# Minibinder against a LysR family transcriptional regulator

The target is a LysR family transcriptional regulator from Burkholderiales; the sequence used here may be only one domain of it. LysR proteins are bacterial regulators that bind DNA.

Target sequence: MELRHLRYFVAVAEELNFRRAAERVHIDQTPLSRTIRDLEEQWGVTLFVRAPRRLELTPAGIKLLVHARSLLIRLERTRCQVPPVCKHAS

The binder is an 89-residue helical minibinder.

Starting binder sequence: MSSEEIIELFEAKLKRIKKAYKKEKKKSKKDPKEFKKEYMQKISLEAMVSAIELIELYIESVESVEDADEVMEKLLKMFKKFRKAIKKL

Modelled complex:
Amino acid sequence: MELRHLRYFVAVAEELNFRRAAERVHIDQTPLSRTIRDLEEQWGVTLFVRAPRRLELTPAGIKLLVHARSLLIRLERTRCQVPPVCKHAS
Amino acid sequence: MSSEEIIELFEAKLKRIKKAYKKEKKKSKKDPKEFKKEYMQKISLEAMVSAIELIELYIESVESVEDADEVMEKLLKMFKKFRKAIKKL
Repeated sequence: MELRHLRYFVAVAEELNFRRAAERVHIDQTPLSRTIRDLEEQWGVTLFVRAPRRLELTPAGIKLLVHARSLLIRLERTRCQVPPVCKHAS
Repeated sequence: MSSEEIIELFEAKLKRIKKAYKKEKKKSKKDPKEFKKEYMQKISLEAMVSAIELIELYIESVESVEDADEVMEKLLKMFKKFRKAIKKL
């Protein structure tokens, strides 16, 4: 699992629409959907309910979303190395 | 705390999950195939959440994480250990 894959999961979970999520993360819908399916298969957990006209999170998906958001925020701040007192802080 | 320590903590968690699975399997009156399917979802979620929580603890304990890819590599290592652990169930 790479950081990119976690970002894809969060995008799909927040948009609840593969097309909108794909636009948000700048990839095609097919590789996005495949990445999510691979994630579910690799962990052996169902994160989404794929009804014909709606995409919903399972209880597991909701729980993972909370943790995934928290982890991404912390990791993005670390990569940016933004000083606490940059010109935008005050 | 080292990255080796969080991997060891995750392995200990997996051992506890496996023991709980075997105990509940013996107590279950459900069809063995249906029990495995339902309980596997439960332990997969527990393992996934535990892996993320241990990563968050690691990040807090080392004050500074310079490379997000290193952190994600540890999560991948935990995932591989989880996959190996459940193959035997």

All structures here are computer models, and every effect on binding is a prediction drawn from them, not a measurement.

## The site

The binder lies against two parts of the target: a long helix running from about Ala60 to Arg79, and a patch around Trp43, Gly44 and Val45 where a helix gives way to a loop. The first residues of the target, Met1 to Leu3, add an edge. The surface mixes nonpolar side chains (Trp43, Leu64, Leu71, Leu75) with basic ones (Lys63, Arg74, Arg79) and His67.

The binder meets it with its second and third helices. On helix 2, Leu45, Met48, Val49 and Ile52 face the target's Trp43 to His67 region, while Glu56, Ile59 and Glu60 sit further along, near Ser70 and Arg74. On helix 3, Val65, Ala68 and Met72 lie along Leu75 and its neighbours, and Phe79 reaches Trp43. Each round below changes the current lead, meaning the best design so far.

## 1. p.Met48Asp with p.Phe79Trp

Following p.Met48Asp and p.Phe79Trp, binding to the target is predicted to be reduced. In the starting design, binder Met48 lies against target Trp43, Val45 and Leu64, and binder Phe79 also touches Trp43. The model gives no dependable placement for the new pair. A likely reason is that Asp48 brings a negative charge to a nonpolar patch, though the share of Trp79 is unknown. The starting design remains the lead.

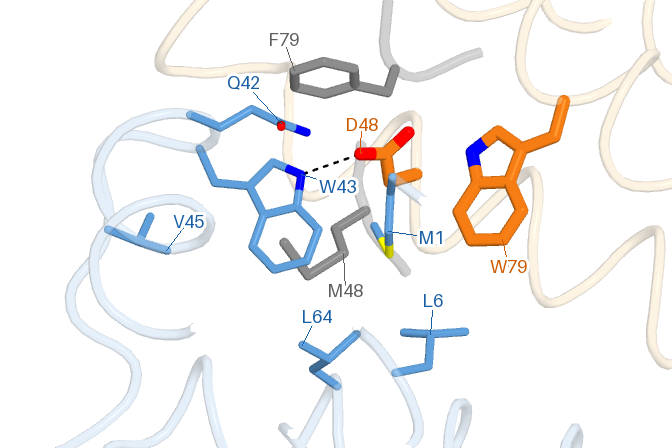
Binder p.Met48Asp and p.Phe79Trp, with the old side chains in gray, the new ones in orange and target residues including Trp43, Val45 and Leu64 in blue. Dashes in these pictures mark polar contacts in a single prediction; a bond that most other predictions lack is treated as absent in the text.

## 2. p.Glu60Arg

Carrying p.Glu60Arg, the binder is expected to bind about as well as the current lead. Binder Glu60, near the end of helix 2, forms a salt bridge with target Arg74. Arg60 still touches Arg74 but now sets two positive charges close together. On charge alone a loss would be expected, so this salt bridge probably contributes little overall. The substitution is not carried forward.

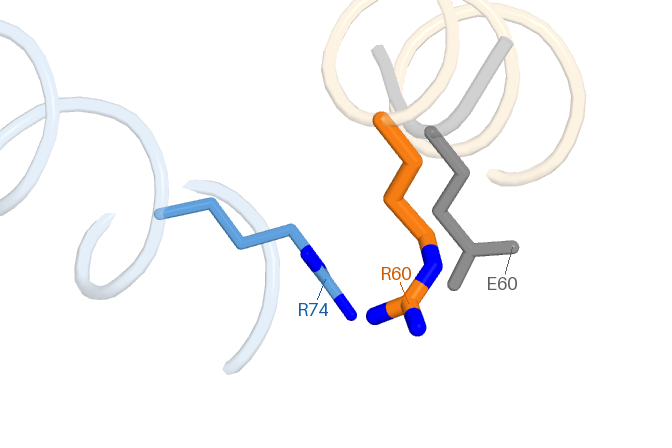
Binder p.Glu60Arg beside target Arg74.

## 3. p.Met48Thr

Basically, p.Met48Thr pushes predicted binding upward. Binder Thr48 keeps contact with target Trp43 and Leu64 and gives up Val45. Nearby, binder Leu45 now reaches Leu64, and Glu56 gains a hydrogen bond to the backbone of Leu71 and a salt bridge with Arg74. The smaller, uncharged side chain may let its neighbours settle closer. Thr48 enters the current lead.

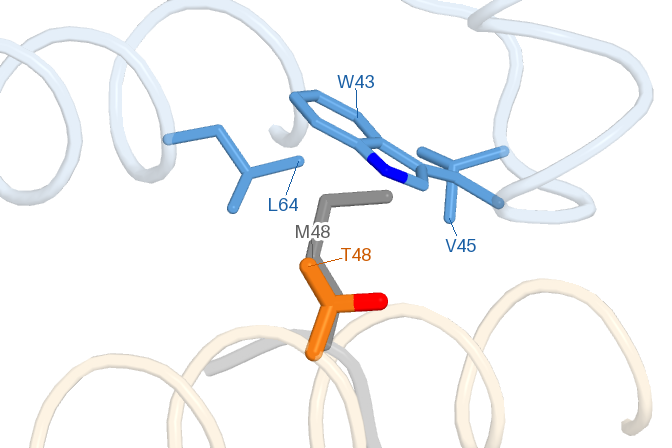
Binder p.Met48Thr with target Trp43, Val45 and Leu64.

## 4. p.Ile59Met

What p.Ile59Met does to predicted binding is leave it about as it is. Binder Ile59 sits on helix 2 against target Arg74 and Leu75, and Met59 covers the same two residues. The model does lose the contact and salt bridge between binder Glu56 and Arg74, with no clear cost. Both side chains are nonpolar and similar in size, which probably explains the tie. The lead keeps Ile59.

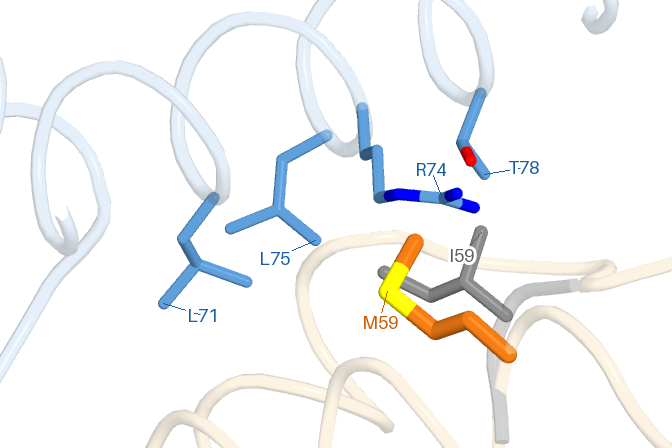
Binder p.Ile59Met with target Leu71, Arg74, Leu75 and Thr78.

## 5. p.Val49Ser with p.Arg83His

Following p.Val49Ser and p.Arg83His, binding to the target is predicted to be greatly reduced. Binder Val49, mid-helix 2, rests on target Lys63 and His67; binder Arg83, on helix 3, only grazes Gln42. Neither new side chain can be placed with confidence. Serine is smaller and more polar than valine, so lost nonpolar contact is a plausible cause, but the pair is not separated here. The lead is unchanged.

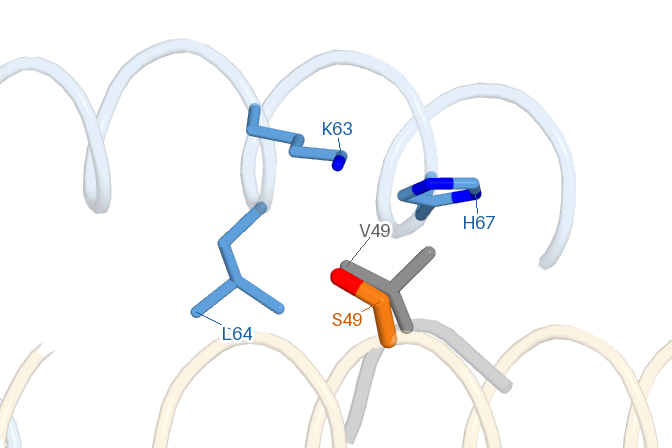
Binder p.Val49Ser with target Lys63, Leu64 and His67.

## 6. p.Asp69Asn, p.Met72Ala and p.Glu73Arg

Carrying p.Asp69Asn, p.Met72Ala and p.Glu73Arg, the binder is predicted to bind worse than the current lead. Binder residues 69 and 73 have no steady target contact before or after. Binder Met72, on helix 3, touches target Met1, Glu2, Leu3 and Leu6, whereas Ala72 reaches only Glu2. Binder Leu45 and Thr48 also lose Leu64. The shorter side chain at 72 is the most visible loss, though the trio was tested together. None of the three is kept.

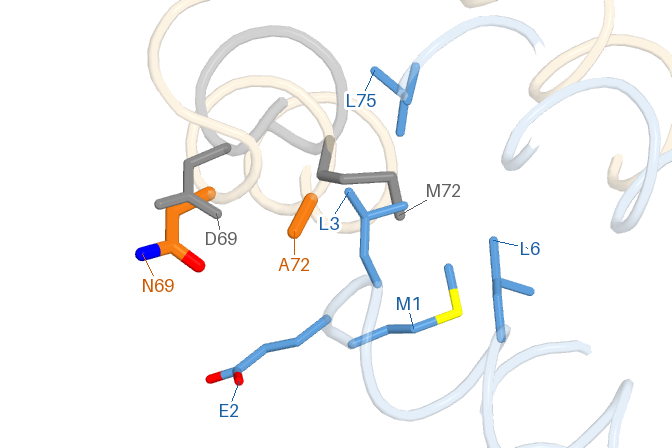
Binder p.Met72Ala and p.Asp69Asn with target Met1, Glu2, Leu3, Leu6 and Leu75.

## 7. p.Val49Trp with p.Val65Ile

Basically, p.Val49Trp and p.Val65Ile together push predicted binding sharply downward. Binder Val49 touches target Lys63 and His67, and binder Val65, at the start of helix 3, touches Thr78. The model cannot settle either replacement. Tryptophan is far bulkier than valine and may not fit between the helices, while isoleucine is a milder change; the pair alone cannot prove which matters. Val49 and Val65 stay in the lead.

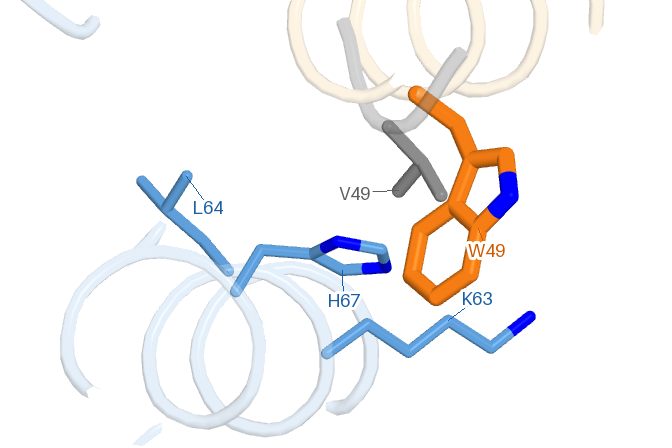
Binder p.Val49Trp with target Lys63, Leu64 and His67.

## 8. p.Val49Glu, p.Ile52Lys and p.Ile59Asp

What p.Val49Glu, p.Ile52Lys and p.Ile59Asp do to predicted binding is weaken it severely. The three original side chains form a nonpolar stripe on binder helix 2, touching target Lys63 and His67 (Val49), His67 and Leu71 (Ile52), and Arg74 and Leu75 (Ile59). With all three charged, no reliable arrangement emerges. Charge replacing nonpolar contact is the likely reason, even though acidic residues might have been hoped to suit the nearby basic ones. The stripe is retained.

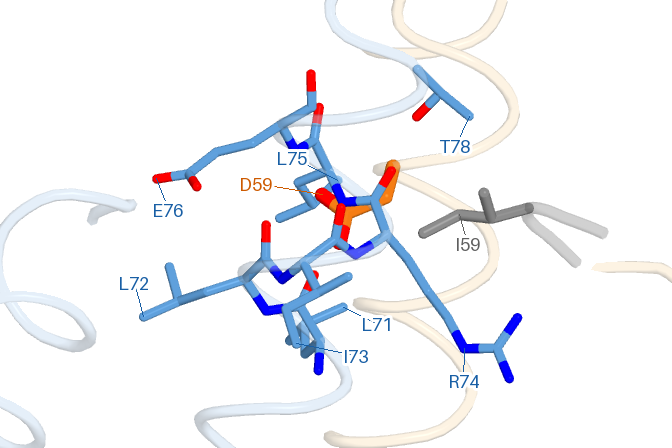
Binder p.Ile59Asp, laid onto the earlier design's pose, with target residues including Leu71, Arg74, Leu75 and Thr78.

## 9. p.Val49Trp with p.Glu60Ser

Following p.Val49Trp and p.Glu60Ser, binding to the target is predicted to be greatly reduced. Binder Glu60 here holds salt bridges with target Arg74 and Arg77, which serine cannot form. Binder Val49 again covers Lys63 and His67 before the change, and again the model finds no trustworthy position for Trp49. The bulk of tryptophan is the likelier problem, since round 2 removes the charge pairing at 60 without clear harm. The lead stands.

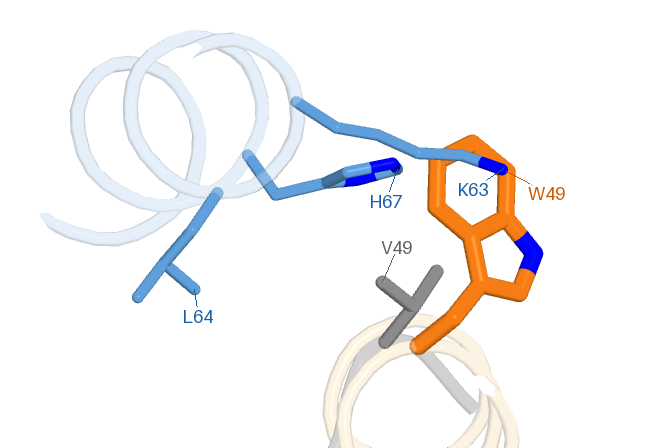
Binder p.Val49Trp, from the pair with p.Glu60Ser, near target Lys63, Leu64 and His67.

## 10. p.Gln41Glu with p.Glu53Gln

Carrying p.Gln41Glu and p.Glu53Gln, the binder is expected to bind much like the current lead. Binder Gln41, at the start of helix 2, hydrogen-bonds to target Thr46; Glu41 bonds to the Thr46 backbone instead and also touches Val45. Binder residue 53 rests on His67 as either Glu or Gln. Similar size and preserved contacts fit the small effect. Neither substitution is carried forward.

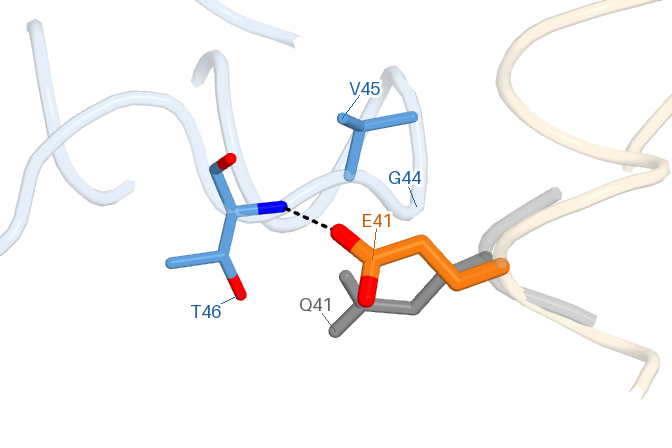
Binder p.Gln41Glu with target Gly44, Val45 and Thr46.

## 11. p.Leu45Phe, p.Glu56His and p.Arg83Ser

Basically, p.Leu45Phe, p.Glu56His and p.Arg83Ser push predicted binding sharply downward. Binder Leu45 lies against target Ala60 and Leu64. Binder Glu56 bonds to Ser70 and the Leu71 backbone and pairs with Arg74, while Arg83 has only a marginal contact with Gln42. None of the replacements settles in the model. Histidine gives up the negative charge facing Arg74, and phenylalanine adds bulk at 45, but the trio does not show which matters. All three originals remain.

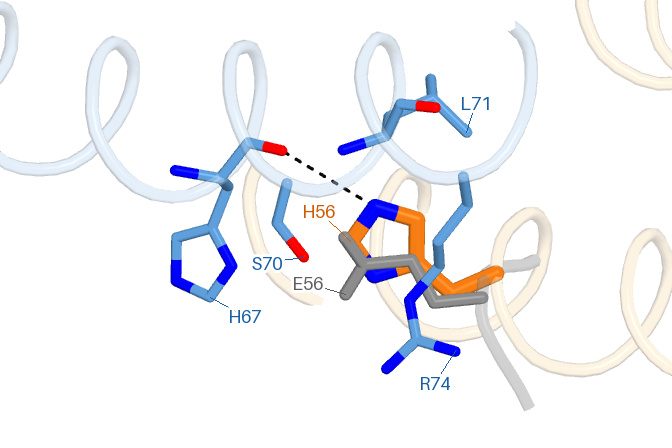
Binder p.Glu56His with target His67, Ser70, Leu71 and Arg74.

## 12. p.Ile55Val with p.Glu56Tyr

What p.Ile55Val and p.Glu56Tyr do to predicted binding is leave it about the same. Binder Tyr56 loses both hydrogen bonds and the salt bridge of Glu56, yet lies against target Ser70 and Arg74. Binder Val55 makes firmer contact with Leu71 than Ile55 does. The broad aromatic surface of tyrosine may make up for the lost polar contacts. The lead keeps Ile55 and Glu56.

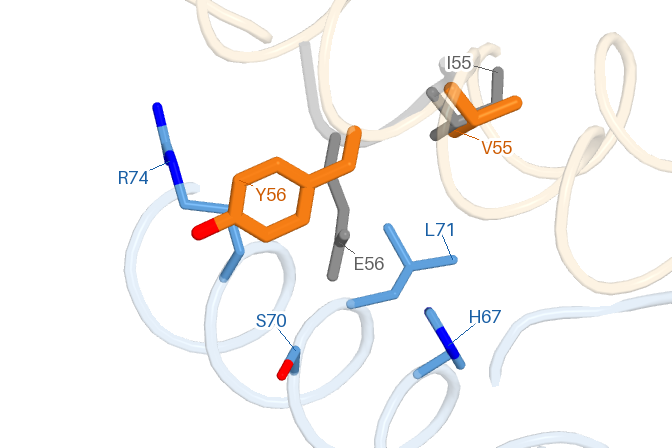
Binder p.Glu56Tyr and p.Ile55Val with target His67, Ser70, Leu71 and Arg74.

## 13. p.Leu45Tyr

Following p.Leu45Tyr, binding to the target is predicted to be greatly reduced. Binder Leu45 touches target Ala60 and Leu64; Tyr45 keeps only Ala60. Elsewhere, binder Glu56 loses its hold on Arg74 and Val65 loses Thr78, while Ile52, Leu76 and Arg83 gain contacts that do not compensate. The larger, more polar tyrosine probably fits this nonpolar spot poorly. As a single substitution, it ties the drop to position 45. Leu45 stays.

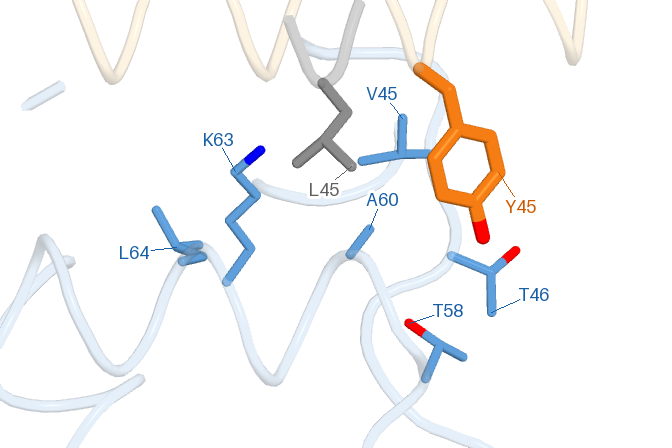
Binder p.Leu45Tyr with target residues including Val45, Ala60, Lys63 and Leu64.

## 14. p.Ile59Val with p.Met72Arg

Carrying p.Ile59Val and p.Met72Arg, the binder is predicted to bind far worse than the current lead. Binder Val59 keeps the contacts of Ile59 with target Arg74 and Leu75. Binder Arg72 gains a salt bridge with Glu2 but loses Met1, Leu3 and Leu6. A single charge pair probably does not repay that nonpolar contact, although the two substitutions were not tested apart. The lead is unchanged.

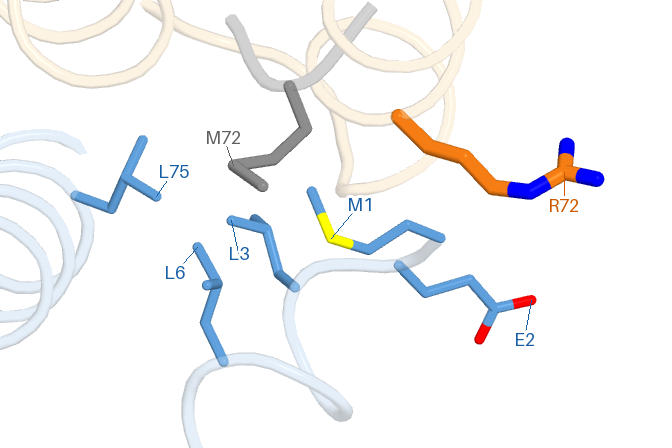
Binder p.Met72Arg with target Met1, Glu2, Leu3, Leu6 and Leu75.

## 15. p.Ser44Met

Basically, p.Ser44Met pushes predicted binding downward. Binder Ser44, near the start of helix 2, sits against target Gly44; Met44 moves to Trp43 instead. Binder Leu45 and Thr48 lose Leu64, and Glu56 loses its salt bridge with Arg74, despite new contacts from Ile55, Val65 and Leu76. The longer side chain may crowd a spot that suits a small one. Ser44 remains in the lead.

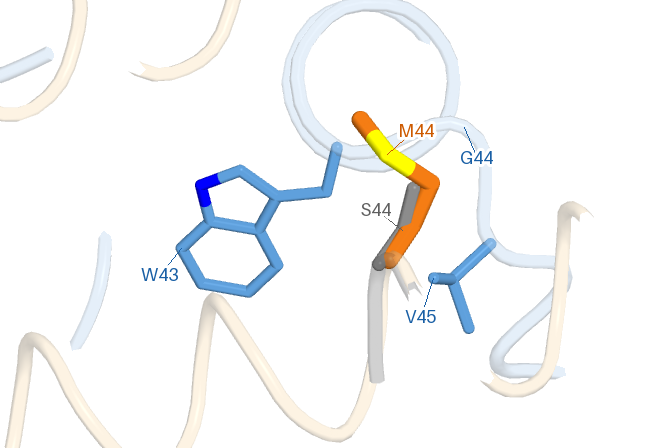
Binder p.Ser44Met with target Trp43, Gly44 and Val45.

## 16. p.Gln41Glu, p.Leu45Ala and p.Arg83Lys

What p.Gln41Glu, p.Leu45Ala and p.Arg83Lys do to predicted binding is weaken it. Binder Glu41 loses its contact with target Thr46, and Ala45 touches Pro59 rather than Ala60 and Leu64. Binder Lys83 does better than Arg83, bonding to the Glu41 backbone and touching Gly44. Alanine's small size at 45 is a plausible cause of the loss, but the trio leaves it unproven. No substitution is kept.

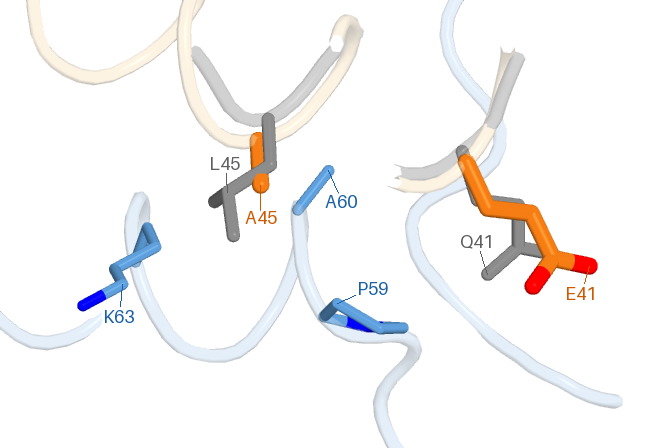
Binder p.Leu45Ala and p.Gln41Glu, with the old binder laid onto the new pose, near target Pro59, Ala60 and Lys63.

## 17. p.Glu53Ala, p.Glu60Met and p.Arg83Glu

Following p.Glu53Ala, p.Glu60Met and p.Arg83Glu, binding to the target is predicted to be enhanced. Binder Ala53 loses His67, Met60 keeps Arg74 without the salt bridges, and Glu83 makes only marginal contact with Gly44. The whole binder shifts: Ala51 reaches Trp43, Ile52 reaches Leu64 and Ile55 reaches Leu71, while some contacts of Gln41, Leu45 and Glu56 are lost. The added nonpolar contact may explain the gain, but no single substitution can claim it. All three enter the current lead.

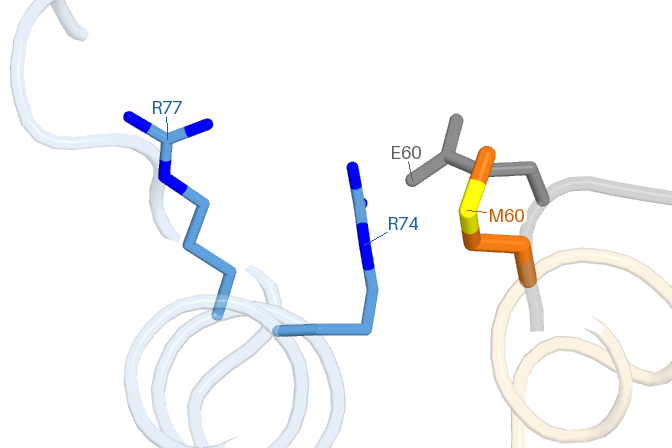
Binder p.Glu60Met with target Arg74 and Arg77.

## 18. p.Val49Ala

Carrying p.Val49Ala, the binder is predicted to bind far worse than the current lead. Binder Val49 touches target Lys63 and His67, and Ala49 keeps only His67. With nothing else changed, the drop belongs to this position, most likely because alanine is too small to fill the space. Val49 stays.

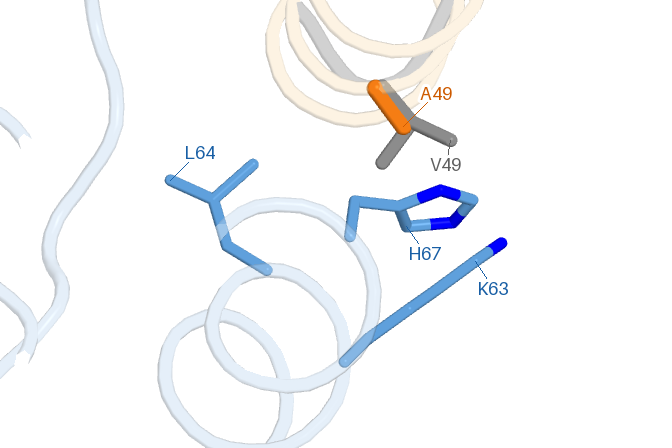
Binder p.Val49Ala with target Lys63, Leu64 and His67.

## 19. p.Val49Ile with p.Ala53Gln

Basically, p.Val49Ile and p.Ala53Gln together push predicted binding upward. Binder Ile49 holds the same target residues as Val49, Lys63 and His67, and Gln53 brushes His67 where Ala53 had no steady contact. Binder Ser44 loses a hydrogen bond to the Gly44 backbone. Isoleucine's slightly larger nonpolar side chain may help, though the pair is not separated. Both substitutions join the lead.

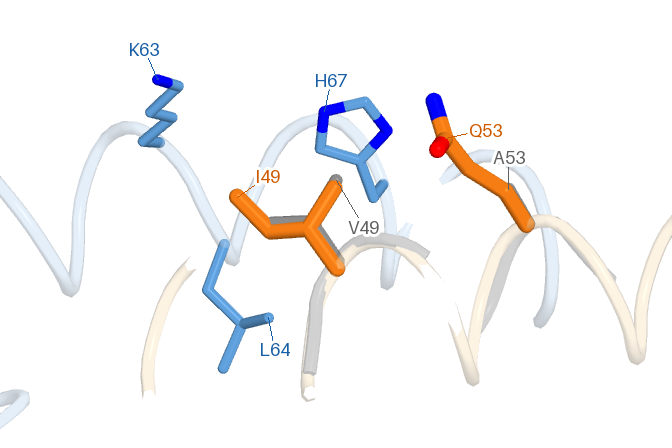
Binder p.Val49Ile and p.Ala53Gln with target Lys63, Leu64 and His67.

## The overall best design

The design from round 19 is the overall best, and it is predicted to bind far better than the starting binder. It carries p.Met48Thr, p.Val49Ile, p.Glu53Gln, p.Glu60Met and p.Arg83Glu.

Final binder sequence: MSSEEIIELFEAKLKRIKKAYKKEKKKSKKDPKEFKKEYMQKISLEATISAIQLIELYIMSVESVEDADEVMEKLLKMFKKFEKAIKKL

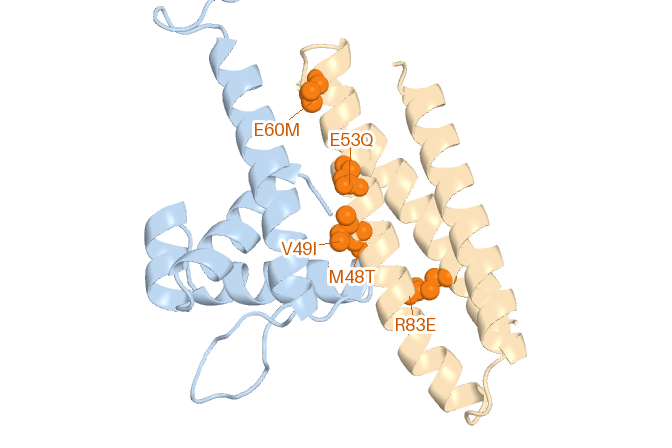
The whole final complex, with the target in pale blue, the binder in pale orange and the side chains that differ from the start as orange spheres.

## What this target wants from a binder

The predictions favor a mostly nonpolar stripe along binder helix 2, set against the target's long helix. Position 49 is the most demanding: it wants a branched, medium-sized nonpolar side chain. Alanine alone costs a great deal, and serine, tryptophan and glutamate all appear in groups that fail badly. Isoleucine looks at least as good as valine, though it arrived together with Gln53.

Position 45 favors leucine, which meets target Ala60. Tyrosine alone is strongly unfavorable, and phenylalanine and alanine occur only in losing groups. Position 48, facing Trp43 and Leu64, favors small, uncharged threonine over methionine; aspartate was part of a losing pair. Position 44 favors small serine over methionine.

On helix 3, position 72 appears to want methionine against the target's first residues, since the groups containing alanine or arginine there both lose. Position 59 accepts isoleucine or methionine against Arg74 and Leu75, and aspartate is best avoided there, although it was tested only alongside other charges.

Salt bridges to Arg74 look less valuable than they seem. Position 60 tolerates arginine, and methionine there is part of an improved trio. Position 56 tolerates tyrosine when paired with Val55. Position 53 looks permissive, while the roles of 41 and 83 remain unresolved. In short, the predictions favor well-fitted nonpolar contact on helix 2, and advise against charge or a poor fit in size at its centre.